Client: My target is a bacterial SnoaL-like domain-containing protein: MLELVDGNDSRAVRNKDNILGFYDLVINQKKAEEYVPKFIAPGYIQHNPLIADGPVALAQFFGQINKERALARVVVHKIIALDDYVWAHVNFLNLFNDDPNDTGIAGVDIYKMDANGKAIEHWDTLQVVGDPQNSAPLIAPNIPRANANGMF

My starting design is a 71-residue minibinder: QDSKAIKYIKRMYAELMEAIAAGKSREEIIEKTLNTMGFAGMLLQFNNSPDDQRKLREALAILQKTLDKFQ

Predicted structure:
């Protein structure tokens, strides 16, 4: 995992650690109902158009995944914290399938943090990782990758 | 017969119906309806099963009627 944070900025370090804690407890440890309210502020503004504002909607979203997707996890590849913002480059594995060979959904998450270190605003962008012979499986089969560098 | 994707939506829909029956606020019902529709959209966006896609679109139509009733 690449971490870009000024280690002398205790607020930025706390914000980074809180987002890492959110990923671990909510997604990897499957404790969304308990921990979403601890990391996500009541006034949370959501910019992913498929999830409503606030911690209740987010807890319901991950709570359904927690119940049914034993293999679901997030891998944090890069995290950056500066001022009130945390940016993470992640791979969401098995959120929507049970394939042990899932390559995942690459994401960039952007969080604005409040003074208490809770996330108050979120943006993301998501792209299916695919594989070397099927780089865009939701568009068409058998589109090979144009390069071998991976998405992380 | 239902995939896990369809089972998720049915479970969320059941929770929505329970909230309506319990007399939860109009605002809470709208929020739960939108959350269920959003989850169906996420499943639809990342699912290439034609049968699941058809069922998810049918679920979205039902959820739209619920949303219209409470808005």

What is the site like?

Consultant: The target offers hydrophobic side chains from a helix (V56, F61, I65), strands (I105, L126, V128) and loops (L50, I51, A52, F96, P137, L138). Its polar residues there are N48, Q60, Q64, E68, R69 and D98. All structures and binding effects here are computed rather than measured. Each mutant is compared with the reference, the best design up to that point.

Client: Does G38->M leave the binder's affinity intact?

Consultant: No, predicted affinity drops. Methionine adds bulk to the binder's second helix, but neither the start nor this mutant can be placed reliably on the target, so contacts cannot explain the drop.

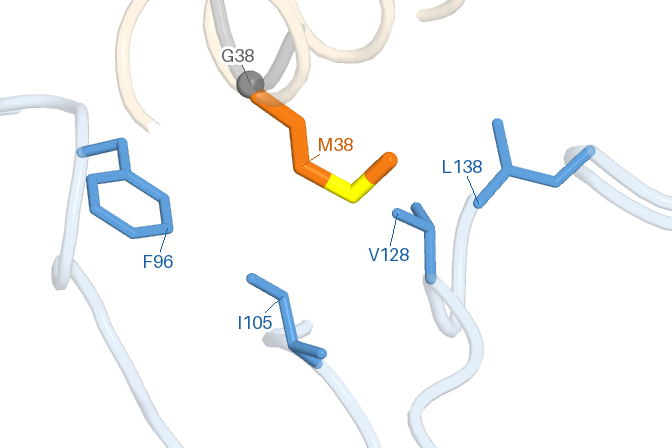
G38->M near target F96, I105, V128 and L138, with the old binder overlaid on the new pose (old side chain gray, new orange, target residues blue). Only one of the repeated predictions is pictured each time, with dashes for its possible hydrogen bonds; the text follows the consensus of the predictions, so the two can differ.

Client: I'm planning to introduce K4->Y/F46->V. What happens to binding?

Consultant: Predicted binding decreases. The first helix trades a charge for a ring, and the second loses a ring. With the binding position still uncertain, I can't blame either change.

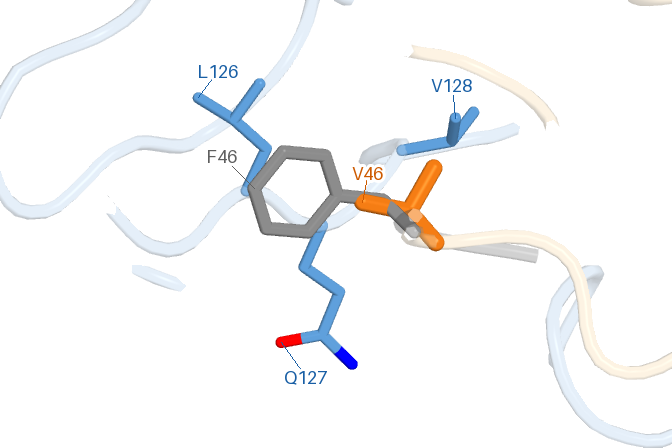
F46->V near target L126, Q127 and V128, with the old binder overlaid on the new pose.

Client: If G38->V/F39->W went into the binder, would the complex be more or less stable?

Consultant: Less stable, as modelled. Both mutations enlarge hydrophobic surface on the second helix, yet no dependable arrangement with the target emerges.

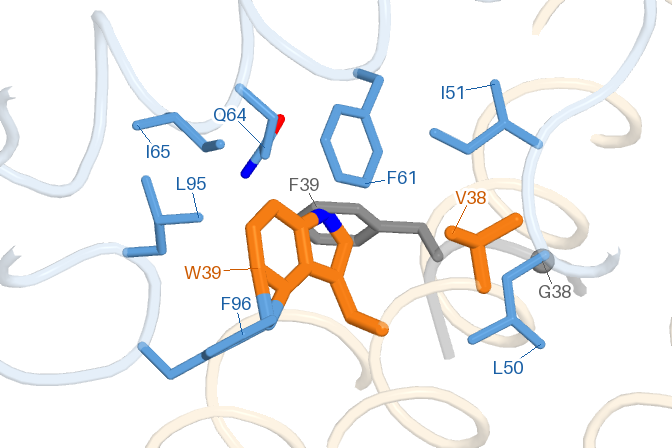
G38->V/F39->W with target L50, I51, F61, Q64, I65 and F96.

Client: What's your best estimate: does G41->S/Q45->I strengthen, weaken or preserve binding?

Consultant: Weakens it, by this estimate. The second helix gains a hydroxyl and swaps an amide for a branched hydrocarbon, but there are no trustworthy contacts to interpret. The start remains the reference.

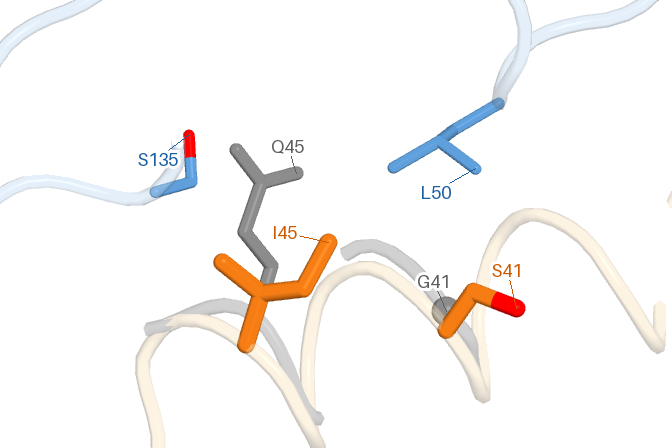
G41->S/Q45->I with target L50 and S135.

Client: Does N35->L/M42->F leave affinity intact?

Consultant: No, predicted affinity actually increases greatly, and the binder now takes a well-defined position. On its second helix, L35 rests against target Q60 and F61, while F42 nestles among target N48, L50, I51, F61 and F96. Leucine in place of a polar amide, and a rigid ring in place of a flexible chain, plausibly suit this largely hydrophobic patch. The pair shares the credit and becomes part of the reference.

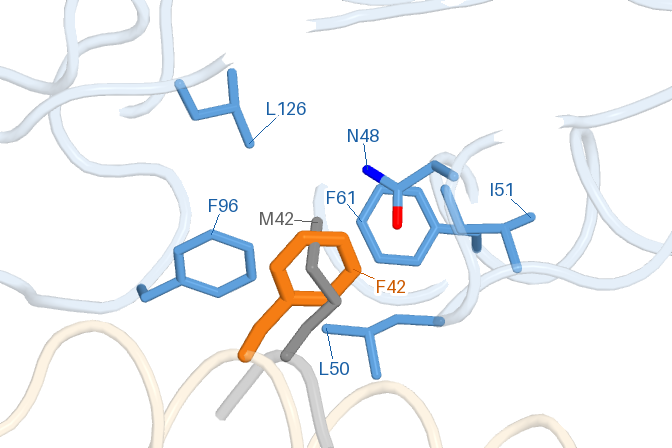
M42->F with target N48, L50, I51, F61, F96 and L126.

Client: Suppose I introduce F39->W/N48->D into the binder. What happens to binding?

Consultant: Predicted binding decreases sharply, and the placement becomes uncertain again. In the reference, binder F39 lies against target F61, Q64, I65 and F96, and the binder's own N48, in a loop, meets target L138. Tryptophan may be too large, or aspartate's charge unwelcome beside leucine.

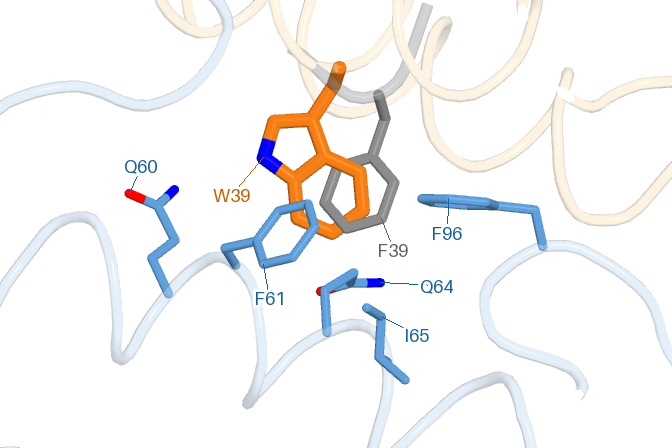
F39->W with target Q60, F61, Q64, I65 and F96.

Client: With A5->N/F39->M, would the complex be more or less stable?

Consultant: More stable in the prediction, so both join the reference. On the first helix, A5 has no consistent partner, whereas N5 hydrogen-bonds to target R69 and the backbone of target F96. M39 keeps the contacts with target F61, I65 and F96 but leaves Q64, which binder L35 picks up. Binder E31 loses its hydrogen bond to target Q60. The gain could come from the new polar bonds, methionine's adaptable shape, or both.

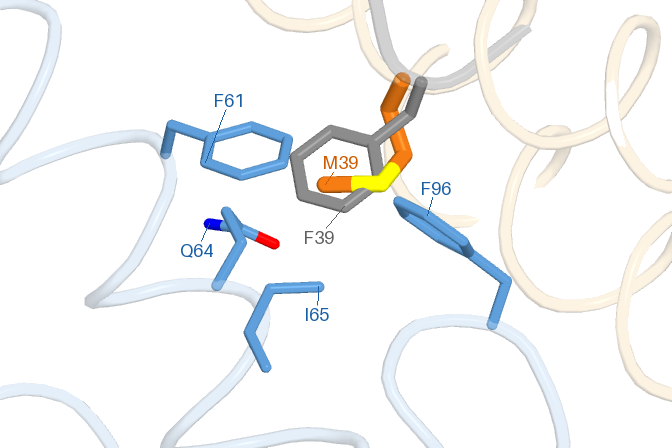
F39->M with target F61, Q64, I65 and F96.

Client: Would you estimate that E31->R/L35->K strengthens, weakens or preserves binding?

Consultant: Weakens it greatly, by this estimate, leaving no reliable placement. E31, on the second helix, only grazes target Q60, but L35 covers target Q60, F61 and Q64. Putting charged lysine against that aromatic surface is probably costly, though arginine may contribute too.

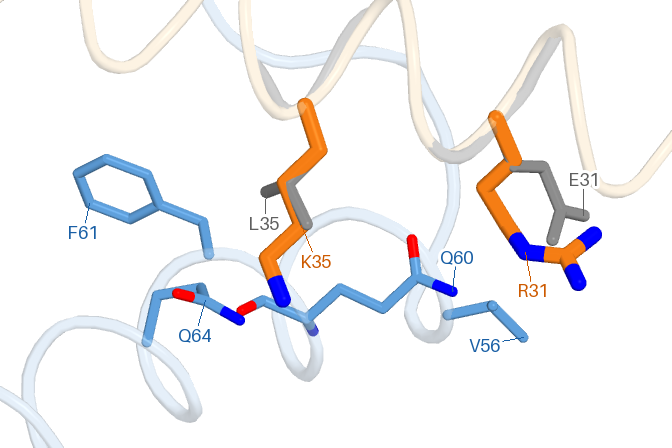
E31->R/L35->K overlaid on the earlier design's pose, with target V56, Q60, F61 and Q64.

Client: Is affinity intact after K4->Y/F42->Y?

Consultant: No, predicted affinity drops steeply. K4 only brushes target D98, while Y4 hydrogen-bonds to target E68 and leans on R69. Y42 keeps the hydrophobic neighbours of F42, adds target L126 and hydrogen-bonds to target N48. These added contacts don't explain the loss. Burying a hydroxyl may cost more than its bond repays, but neither tyrosine is tested alone.

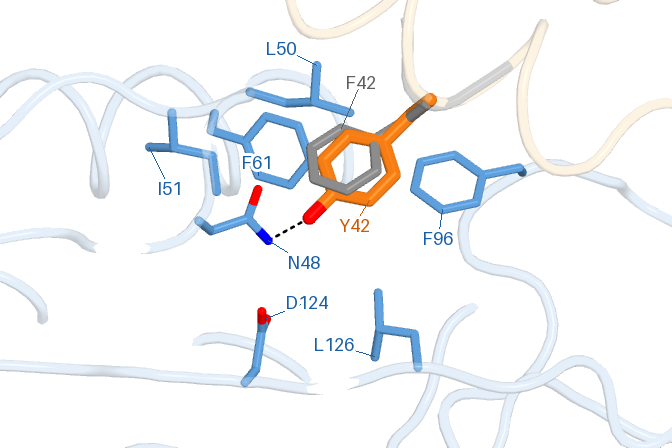
F42->Y with target N48, L50, I51, F61, F96, D124 and L126.

Client: I'm considering N47->S. What happens to binding?

Consultant: Predicted binding increases, and S47 enters the reference. In this binder loop, N47 has no lasting target contact, and serine just skims target L138. That hardly explains the gain; perhaps the smaller residue suits the loop's shape.

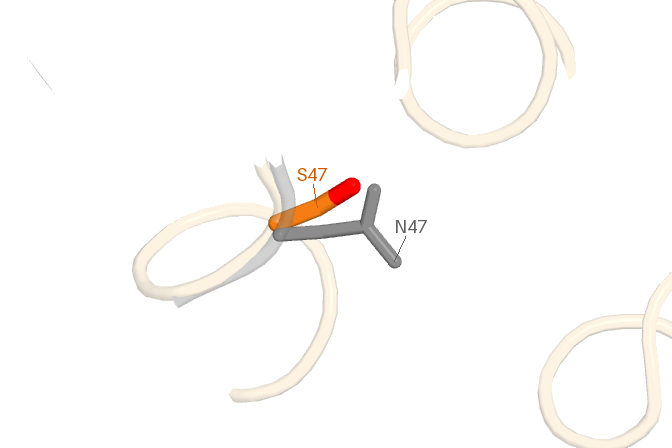
N47->S, with no target residue near enough to draw.

Client: If G38->I/F42->M went in, would the complex be more or less stable?

Consultant: Much less stable, as computed. G38 has only a glancing contact with target L50, while I38 presses against target L50 and F61. M42 keeps the ring's partners except target N48. Elsewhere, binder L35 loses target F61, and binder M39 exchanges target F96 for Q64. A new salt bridge from binder E15 to target K67 doesn't compensate. Isoleucine may displace the helix, or methionine may fill the ring's space poorly.

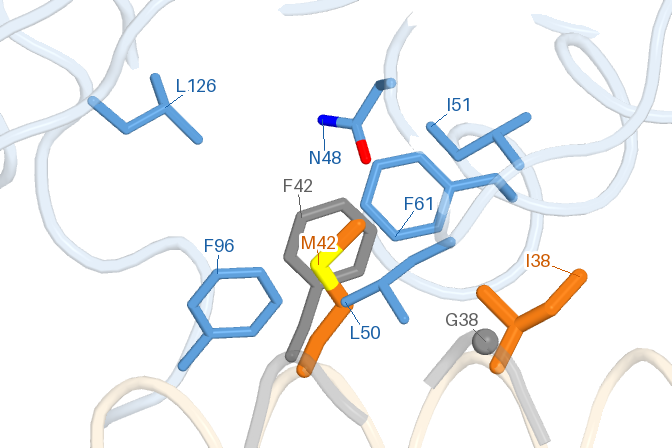
G38->I/F42->M with target N48, L50, I51, F61, F96 and L126.

Client: What's your estimate for E31->Q/L34->N: stronger, weaker or preserved binding?

Consultant: Roughly preserved, by this estimate. Q31 grazes target V56 and Q60 just as E31 does, and N34 gives up the faint contact of L34 with target A52. Both second-helix positions seem peripheral. The reference stays unchanged.

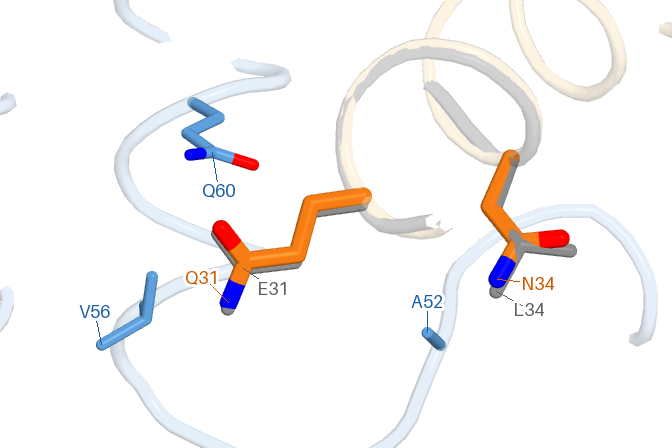
E31->Q/L34->N with target A52, V56 and Q60.

Client: Does G41->W leave affinity intact?

Consultant: No, predicted affinity falls a long way. Glycine scarcely reaches target L50, whereas tryptophan lies against it, and binder F42 loses target N48. The bulky ring probably disturbs how the neighbouring F42 sits, so more contact at one position need not mean a better fit.

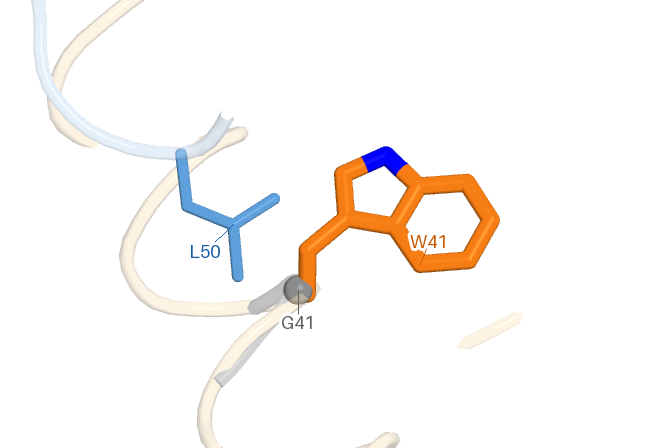
G41->W with target L50.

Client: I'm planning K4->N/Y8->S. What happens to binding?

Consultant: Predicted binding stays about level, and neither mutation is kept. On the first helix, Y8 hydrogen-bonds to target Q64 and rests on E68, while S8 retains only a light touch on the latter. However, N4 turns a marginal contact with target D98 into a hydrogen bond, and binder E15 forms a salt bridge with target K67. Target Q64 also passes from binder L35 to M39. Gains and losses may cancel.

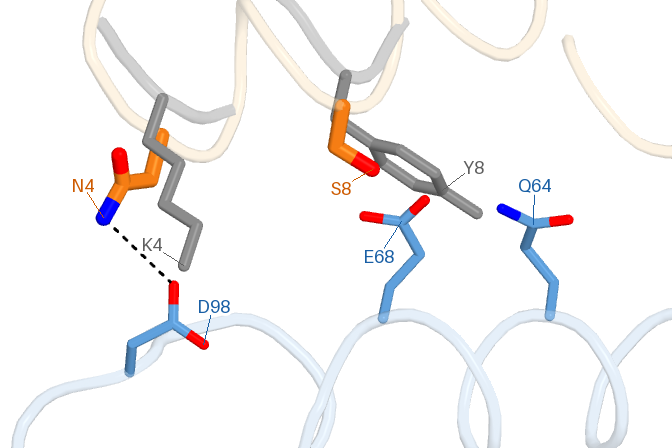
K4->N/Y8->S with target Q64, E68 and D98.

Client: Would R11->H/L35->V make the complex more or less stable?

Consultant: Far less stable, according to the prediction. R11, on the first helix, forms a salt bridge with target E68, while the shorter, mostly neutral histidine finds no regular partner. V35 keeps target Q60 but loses F61 and Q64. Lost reach at either position could account for the result.

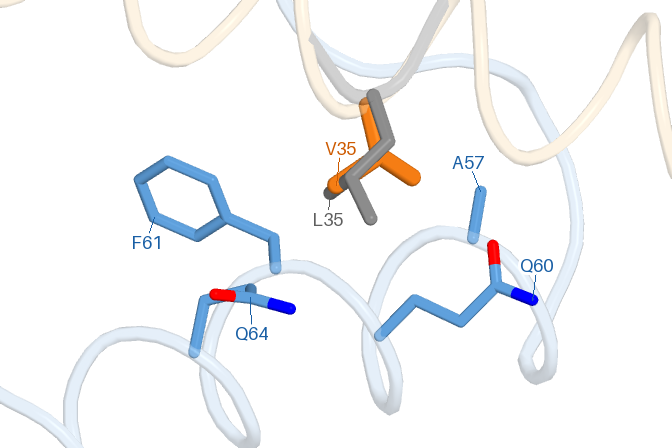
L35->V with target A57, Q60, F61 and Q64.

Client: Could you estimate whether L34->A/F46->P strengthens, weakens or preserves binding?

Consultant: Weakens it severely, by this estimate. A34 sheds only a slight contact with target A52. F46, late in the second helix, spans target F96, I105, L126 and V128, whereas proline meets just target P137. Binder F42 also loses target N48. Proline is the likelier cause, since it removes the ring and can distort a helix, but it isn't tested alone.

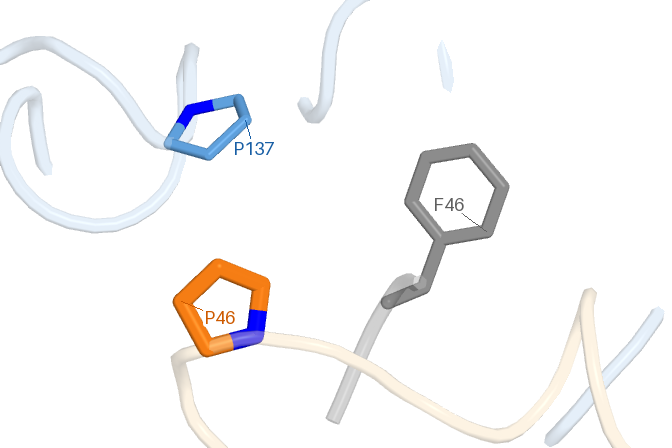
F46->P near target P137, with the old binder overlaid on the new pose.

Client: Does F42->L alone leave affinity intact?

Consultant: No, predicted affinity drops. Leucine still meets target L50, F61 and F96, but no longer N48 or I51. This suggests that the ring's size and shape matter beyond simply being hydrophobic.

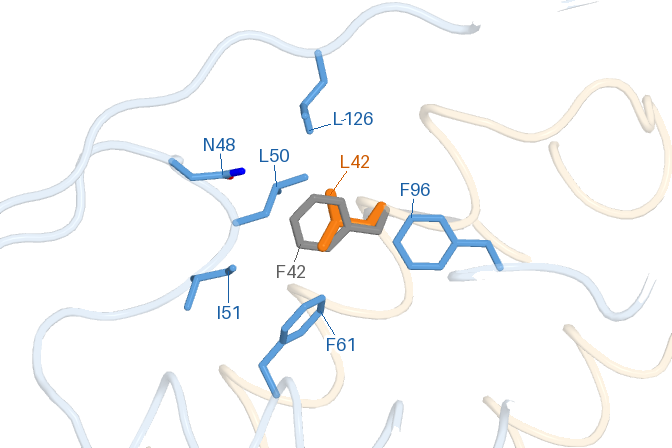
F42->L with target N48, L50, I51, F61, F96 and L126.

Client: And if I introduce E31->R alone, what happens to binding?

Consultant: Predicted binding decreases. E31 skims target V56 and Q60, while arginine settles against Q60, so the contacts offer no clear reason. Since the mutant containing Q31 holds level, arginine's bulk or positive charge seems a likelier cause than losing the acid. The drop is smaller than for E31->R/L35->K, hinting that lysine adds its own penalty, although the references differ.

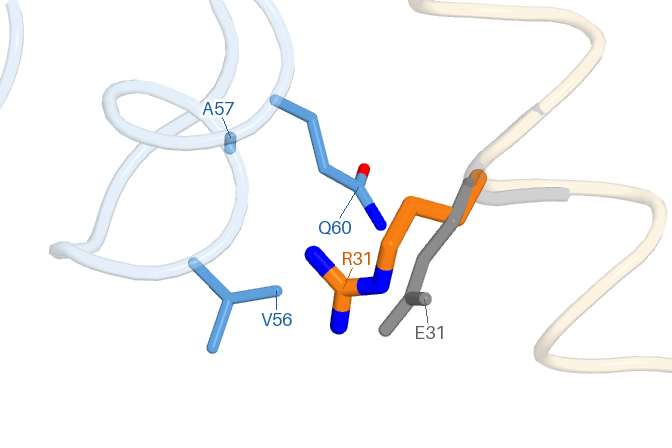
E31->R with target V56, A57 and Q60.

Client: Which design ranks best overall?

Consultant: The one carrying A5->N/N35->L/F39->M/M42->F/N47->S, which has a confidently modelled interface and is predicted to bind far better than the start: QDSKNIKYIKRMYAELMEAIAAGKSREEIIEKTLLTMGMAGFLLQFSNSPDDQRKLREALAILQKTLDKFQ

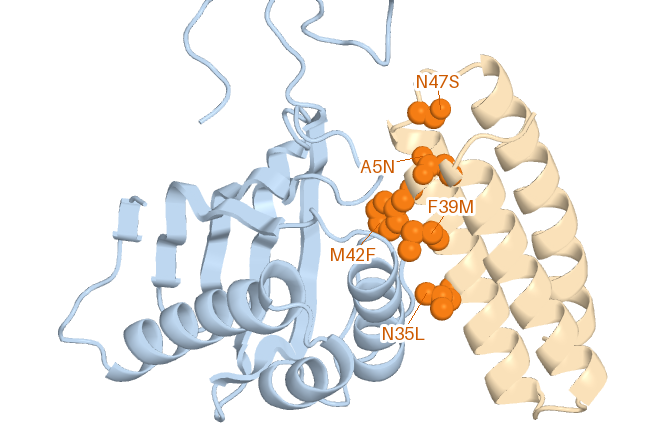
The whole final complex, with the target pale blue, the binder pale orange and side chains that differ from the start as orange spheres.

Client: So what does this target want from a binder?

Consultant: The predictions favor a hydrophobic face on the second helix, fitted around target F61 and F96. That means leucine's reach at 35, flexible methionine at 39 and phenylalanine at 42, with binder L43 against target F96 and binder F46 extending to the target's strands.

On the first helix, they favor polar partners: N5 for target R69 and the F96 backbone, and R11 for target E68. Binder Y8 and M12 meet target Q64, though Y8 appears replaceable when other contacts compensate. Serine is preferred to asparagine at loop position 47.

They disfavor bulk at binder positions 38 and 41, arginine at 31 and leucine at 42. From paired mutations, and so less certainly, they also argue against lysine or valine at 35, tryptophan at 39, tyrosine or methionine at 42, and giving up R11 or the ring at 46.